Side-chain changes in a nanobody designed against a bacterial protein-glutamate methylesterase

Our target is a bacterial protein-glutamate methylesterase, or possibly one domain of it: MGEVLEKIGAATLRRLPVLIVQHMPPIFTAVFAEHMGSRVGLPSGEGKADEPLQPGRIYVAPGGRHMGLVAGPGREPVIRLDDGPPVNFCRPAVDVLFKDAAAIFGSATVSVILTGMGSDGTHGARALVDAGGPVLAQDEATSTVWGMPGSVAKAGLAQAVLPLPEIGPALRSLITGQPA

Our starting binder is this nanobody: DVQLVESGGGLVQAGGSLRLSCAASGFTFSEDFMYWGRQAPGKGREWVSGIDLGLGLAAYASSVKGRFTISRDNAKNTLYLQMNNLKPEDTALYYCVKLDGSYYYYGDIDSPFYYWGQGTQVTVSS

Here is the predicted structure of the unmutated complex.
Amino acid sequence: MGEVLEKIGAATLRRLPVLIVQHMPPIFTAVFAEHMGSRVGLPSGEGKADEPLQPGRIYVAPGGRHMGLVAGPGREPVIRLDDGPPVNFCRPAVDVLFKDAAAIFGSATVSVILTGMGSDGTHGARALVDAGGPVLAQDEATSTVWGMPGSVAKAGLAQAVLPLPEIGPALRSLITGQPA
Amino acid sequence: DVQLVESGGGLVQAGGSLRLSCAASGFTFSEDFMYWGRQAPGKGREWVSGIDLGLGLAAYASSVKGRFTISRDNAKNTLYLQMNNLKPEDTALYYCVKLDGSYYYYGDIDSPFYYWGQGTQVTVSS
């Protein structure tokens, strides 16, 4: 995760909000958010209910809760937190975030599925692809576990399946419209 | 078999200190997350502290931050919890906990995918 964000770079990341679901134990998500922010030089924290999205800020799903998005009073995107049951045996789950991101941002999303066990993220990736948002997946050779990115790739939902070192540059290119 | 054996509990006066130990076996210690959980009388279980053994990151519940320190000795496969400035509300059965690496599930403290030790009692008198 941190390597990808570092290779995109803070200047590029300041153009948009960054939303992260990491399957981590719940007491770590705040520390993980602070660590990512320090590595990249951007403000970072766990998402808070009804918090408006700001460009150049990192939002990490709080452990033990689902993080999604909803249109706020001025139709601005805000964080939604949900205590519903696990999705794909996970809470937070990628599918919850990705489905809401597709509904709120449509083709303005850029997303990636990195190494992880299971298939969380595949249904959400389908929603993003259907809305015109590009989805990237980590390749088998660089994945510790090629479960989640493998599920997305095998479903034909990944615009590219890339080794980990190439993901940051590819995301940067998609965000900026410039060649990697 | 995964085995987690806690020790070091006892009776202590408020403001005192205790150091808990967890002897771990049956898995690759340095590649996991490990935690301390606790359960006070009549209360549900709660997370106290955790450590990402791969990244070396430690985290604490807000109620214990600044007073408790989690640490490890990888050569001895042992997890520690140093508890300082103890308060009566810290009275609980304290457990060493790990996630079973065969499962994908995080978040719920009562999940069957966490392996819990037998616990060690900490009692803090006022």

Residues are numbered sequentially along each chain, not by an antibody scheme. Every structure here is computed, and every verdict rests on a prediction of the interface rather than a measured affinity.

The site is largely hydrophobic. The target offers Ile27, Phe28 and Val31 on a helical stretch, and His23, Met24, Pro25, Phe89, Cys90, Arg91 and Met117 in loops. The nanobody's CDR1, CDR2 and framework Trp47 cover the patch from Met24 to Val31. CDR3 lies against the loops, where its Asp108 forms a salt bridge with the target's Arg91.

We compare each variant with the reference, meaning the best design so far. Changes are always in the binder.

1. We begin with Leu57→Ile in CDR2 and Gly101→Phe in CDR3. Leu57 rests on the target's Val31, while Gly101 grazes its Met117. The variant is a poorer predicted binder, and the model cannot place it with confidence. Altered branching at 57 or a bulky ring replacing a flexible glycine could be responsible, but we cannot separate them.

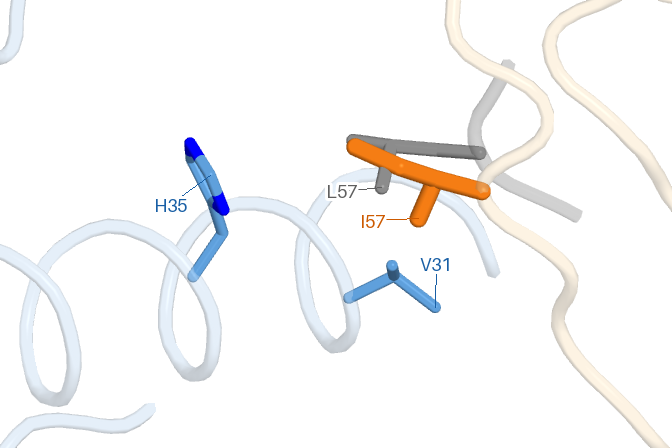
Leu57→Ile near the target's Val31 and His35, with the old side chain gray, the new one orange and target residues blue. Here and below, any dashes link polar atoms that lie close in one sampled model; some don't hold up in repeat predictions, and the text doesn't count them.

2. Next come Ile51→Leu and Ala59→Glu, both in CDR2. Ile51 only brushes the target's Phe28, whereas Ala59 sits against Ile27 and Phe28. This pair scores below the reference and yields no reliable pose. A larger, charged side chain plausibly suits that greasy spot badly, though the change at 51 may also contribute.

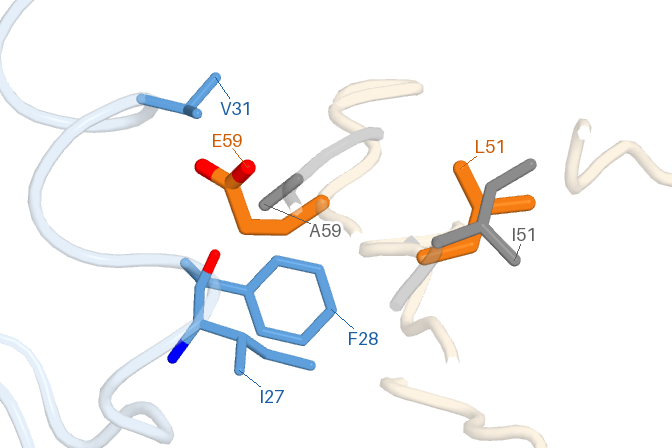
Ala59→Glu and Ile51→Leu, with the target's Ile27, Phe28 and Val31.

3. Leu99→Asp alters a CDR3 residue with no lasting target contact. Predicted binding is about unchanged, so the reference stays. The aspartate finds no partner either, although the binder's Tyr104 picks up the target's Phe89. In this pose, position 99 seems to matter little.

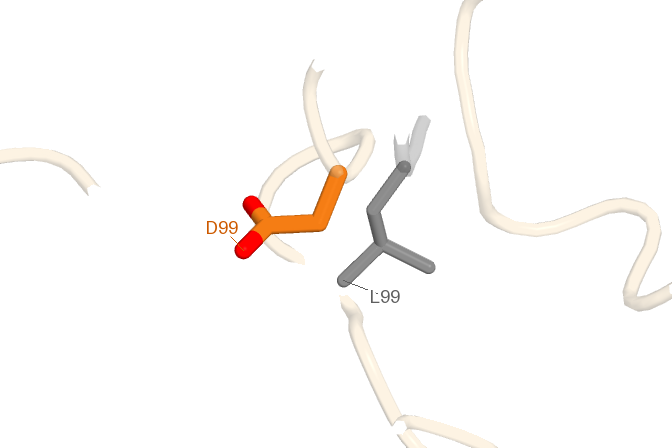
Leu99→Asp, with no target residue close enough to draw.

4. In CDR1, Tyr35→Pro removes a ring that lies on the target's Pro25 and Phe28. The variant scores level with the reference and is not kept. Proline holds neither contact, which suggests that the tyrosine gives little net benefit despite touching the target.

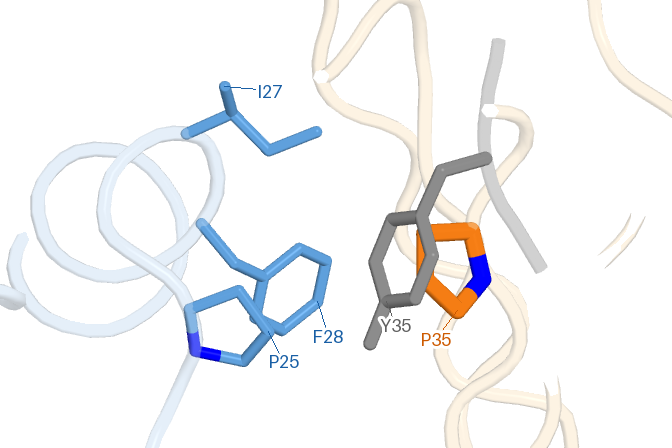
Tyr35→Pro, with the target's Pro25, Ile27 and Phe28.

5. Tyr35→Ile replaces the same ring, the one against the target's Pro25 and Phe28. This change is predicted to boost binding, and the variant becomes our reference. Isoleucine touches the same two residues, so the contacts alone do not explain the gain. Perhaps a compact, nonpolar side chain fills the space that proline leaves empty, without having to accommodate tyrosine's bulk and hydroxyl.

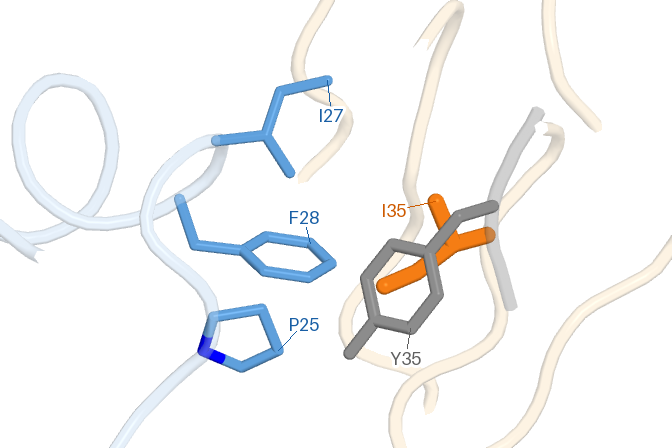
Tyr35→Ile, with the target's Pro25, Ile27 and Phe28.

6. Now we take two CDR3 neighbours, with Tyr105→Val and Tyr106→Gln. In the current reference, Tyr105 leans on the target's Phe89 and Tyr106 just reaches its Arg91. The result is a poorer predicted binder. Val105 meets the target's Pro86 instead, while Gln106 contacts Gly64 and makes a backbone hydrogen bond to Arg91. The binder's Asp108 loses its salt bridge. The loop appears to settle elsewhere, with new contacts that fail to repay the old.

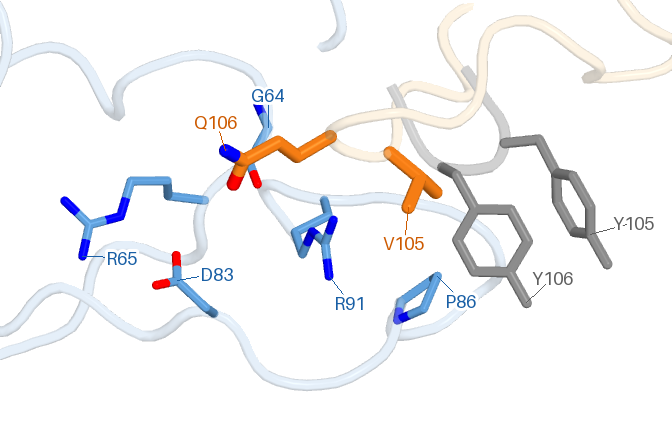
Tyr106→Gln and Tyr105→Val near the target's Gly64, Pro86 and Arg91, with the old binder laid onto the new pose.

7. Ser102→Met and Tyr106→Ile are also in CDR3. Ser102 has no stable partner, and Tyr106 grazes the target's Arg91. Predicted binding holds about steady, and we keep the reference. Met102 remains unengaged, while Ile106 takes up the target's Phe89 as the binder's Tyr105 lets it go. This looks like one hydrophobic contact traded for another.

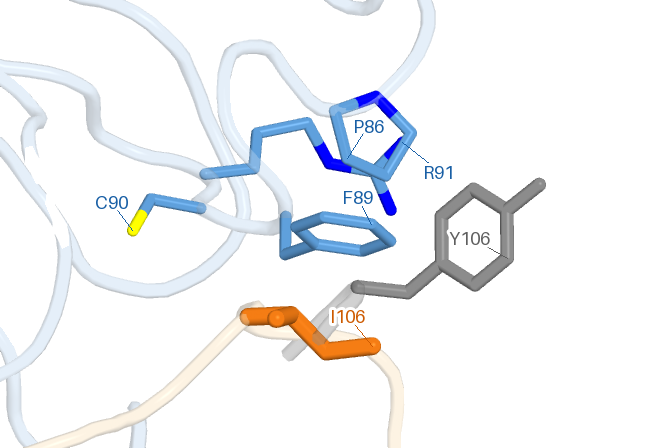
Tyr106→Ile, with the target's Pro86, Phe89, Cys90 and Arg91.

8. Here Ser102→Glu accompanies Gly107→Ala. The serine has no regular contact, and the glycine lightly touches the target's Pro26 and Arg91. The variant scores about the same as the reference, which stands. Glu102 skims the target's Met117 and Ala107 settles on Pro26, while the binder's Tyr105 and Tyr106 gain His23 and Phe89 respectively. Extra contacts, we see, need not improve the prediction.

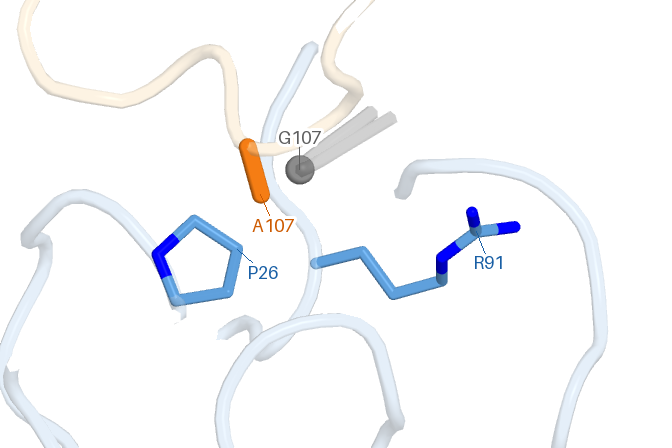
Gly107→Ala, with the target's Pro26 and Arg91.

9. Staying in CDR3, we combine Tyr104→Ser with Gly107→Val. Tyr104 makes only glancing contact with the target's His23, as Gly107 does with Pro26 and Arg91. This is a better predicted binder, and both changes carry forward. Ser104 hydrogen-bonds to the backbone of His23, Val107 lies against the target's Met24 and Pro25, and the binder's Tyr106 gains Phe89. Two loose contacts seem to give way to a directed polar bond and a close hydrophobic fit, though neither change can take the credit alone.

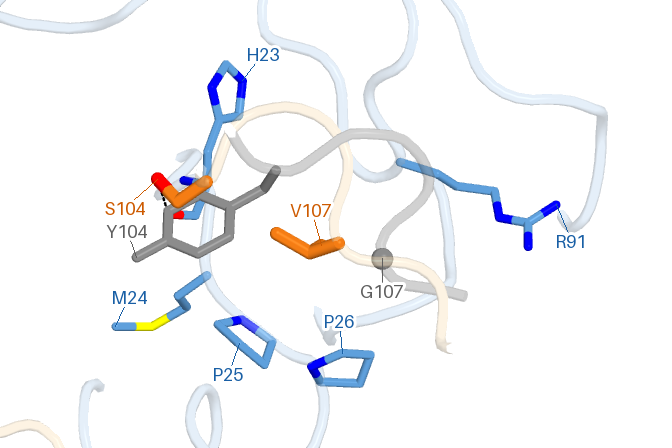
Tyr104→Ser and Gly107→Val near the target's His23, Met24 and Pro25, with the old binder laid onto the new pose.

10. Back in CDR1, Ile35→Thr changes the residue nestled against the target's Pro25 and Phe28. The variant scores far below the reference. Threonine only brushes Phe28. The binder's Phe33 and Val107 both lose Pro25, and its Asp52 loses Phe28, although Tyr105 gains the target's His23. Threonine is branched like isoleucine but shorter and polar, so we infer that isoleucine's nonpolar reach supports a whole cluster of contacts.

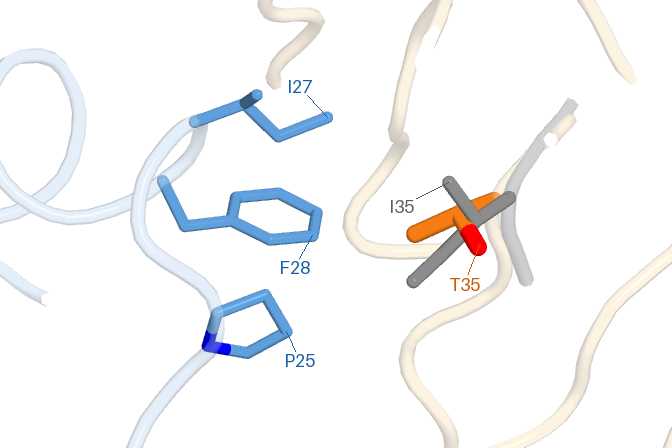
Ile35→Thr, with the target's Pro25, Ile27 and Phe28.

11. Phe33→Tyr in CDR1 comes with Tyr105→His in CDR3. Phe33 covers the target's Met24, Pro25 and Phe28, and Tyr105 touches its Phe89 and Met117. Together they are predicted to boost binding, giving us a new reference. Tyr33 keeps all three partners, while His105 retains Met117 and exchanges Phe89 for Cys90. The smaller ring may sit better among these loops, but the added hydroxyl at 33 could matter too.

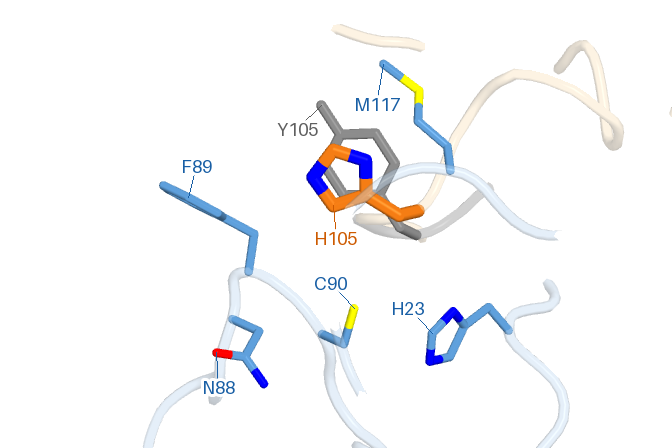
Tyr105→His, with the target's His23, Phe89, Cys90 and Met117.

12. We now apply Leu99→Asp and His105→Tyr in CDR3. In this reference, Leu99 touches the target's Pro25, and His105 lies on Cys90 and Met117. The variant is a much poorer predicted binder. Asp99 makes no lasting contact, and Tyr105 turns to the target's His23. The binder's Val107 leaves Met24 and Pro25 for Pro86, and its Leu55 loses Phe32. Aspartate was tolerated in variant 3, but here it displaces a leucine that is part of the interface. That may be costly, as may restoring the larger ring.

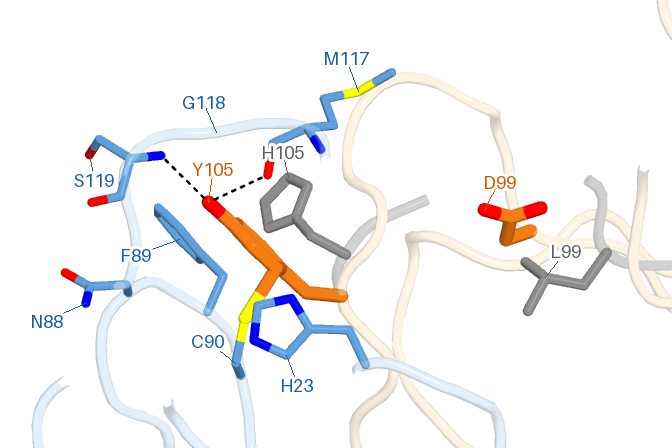
His105→Tyr and Leu99→Asp, with target residues including His23, Cys90 and Met117.

13. Tyr103→Phe and Asp108→Ser each take a polar group out of CDR3's reach. Tyr103 rests on the target's Val145, and Asp108 pairs with its Arg91. The combination is predicted to diminish binding sharply. Phe103 shifts to the target's Met117, and Ser108 has no steady partner. Losing the charge pair is a likely cause, since a neutral serine cannot replace it, but the ring's move may share the blame.

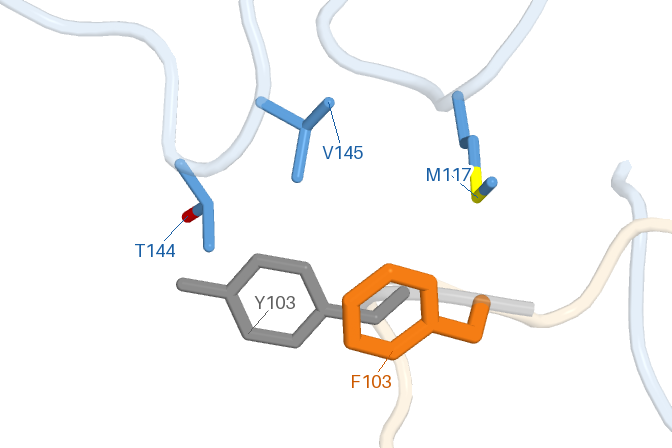
Tyr103→Phe, with the target's Met117, Thr144 and Val145.

14. Ile51→Met changes a single CDR2 residue that scarcely reaches the target's Phe28. It scores below the reference. Methionine touches Phe28 just as lightly, so the contacts offer no explanation. Isoleucine here usually points into a nanobody's core, and it may help hold CDR2 in shape, which would also fit the result with leucine in variant 2.

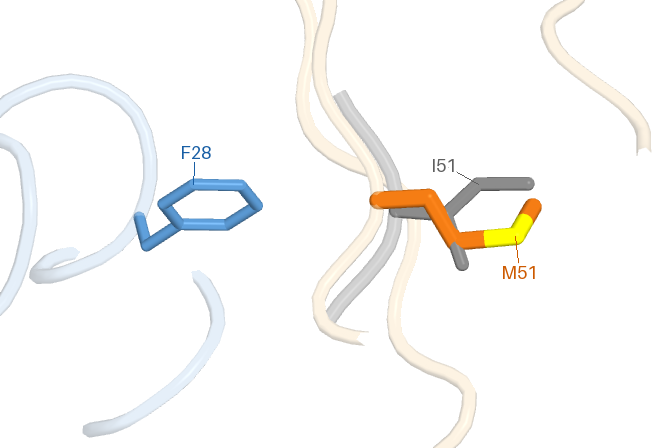
Ile51→Met, with the target's Phe28.

15. Also in CDR2, we make Gly50→Ile and Ala59→Phe. Both original residues face the target's Ile27 and Phe28, the glycine loosely and the alanine closely. This variant falls far below the reference in predicted binding, and no trustworthy pose emerges. The new side chains are hydrophobic but probably too large for the space. Crowding would fit the glutamate at 59 as well, though neither position is tested alone.

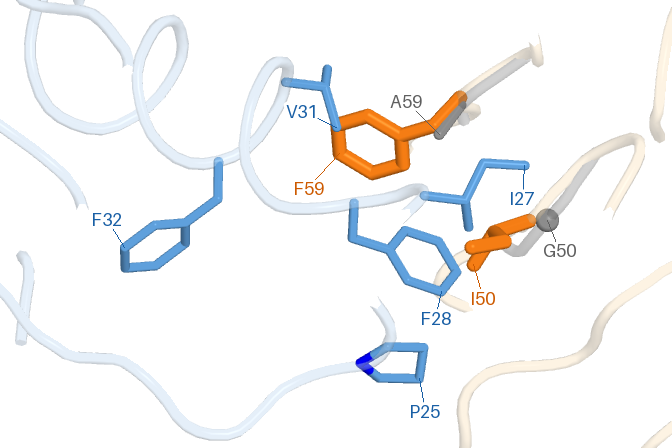
Ala59→Phe and Gly50→Ile near the target's Ile27, Phe28 and Val31, with the variant laid onto the earlier design's pose.

16. We pair Tyr33→Gly in CDR1 with Tyr103→Trp in CDR3. Tyr33 spans the target's Met24, Pro25 and Phe28, while Tyr103 touches its Val145. The outcome is a far poorer predicted binder. Gly33 keeps none of those contacts, Trp103 moves to Met24, and the binder's Asp108 loses its bridge to Arg91. Removing a central ring probably leaves a gap, and the tryptophan may pull CDR3 out of position.

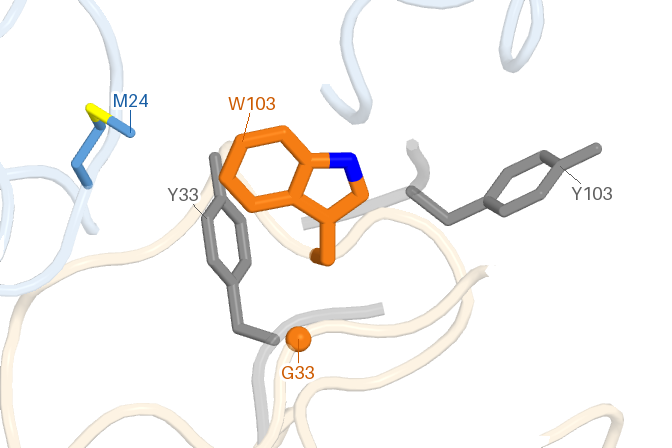
Tyr103→Trp and Tyr33→Gly near the target's Met24, with the old binder laid onto the new pose.

The best design overall is variant 11, which carries Phe33→Tyr, Tyr35→Ile, Tyr104→Ser, Tyr105→His and Gly107→Val. It is a far better predicted binder than the start, and its interface is modelled with confidence.

Its sequence is: DVQLVESGGGLVQAGGSLRLSCAASGFTFSEDYMIWGRQAPGKGREWVSGIDLGLGLAAYASSVKGRFTISRDNAKNTLYLQMNNLKPEDTALYYCVKLDGSYSHYVDIDSPFYYWGQGTQVTVSS

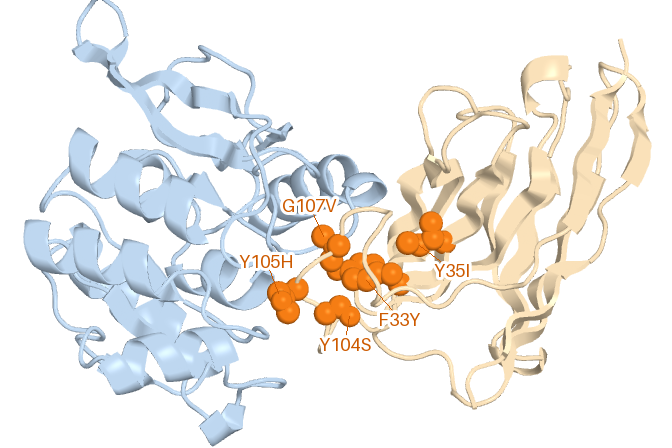
The whole final complex, with the target pale blue, the binder pale orange and side chains that differ from the start as orange spheres.

So what does this target want? The predictions favor close hydrophobic cover of its Met24, Pro25 and Phe28, supplied by an aromatic ring at binder position 33 and isoleucine at 35, with Val107 and Leu99 alongside. Isoleucine at 35 is the one gain we can assign to a single change. Along the target's helical stretch, they favor keeping Gly50 and Ala59 small, Ile51 intact, and Trp47, Leu55 and Leu57 against Ile27, Phe32 and Val31 respectively.

In CDR3, the favored arrangement has a small polar residue at 104, histidine at 105 against the target's Cys90 and Met117, tyrosines at 103 and 106 against Val145 and Phe89, and an acidic residue at 108 for Arg91. Most of that evidence comes from paired changes.

The predictions weigh against threonine at 35 and methionine at 51. Less directly, they argue against bulk or charge facing the target's Ile27 and Phe28, removing the ring at 33, placing a charge at 99 once it meets Pro25, and giving up the salt bridge to Arg91.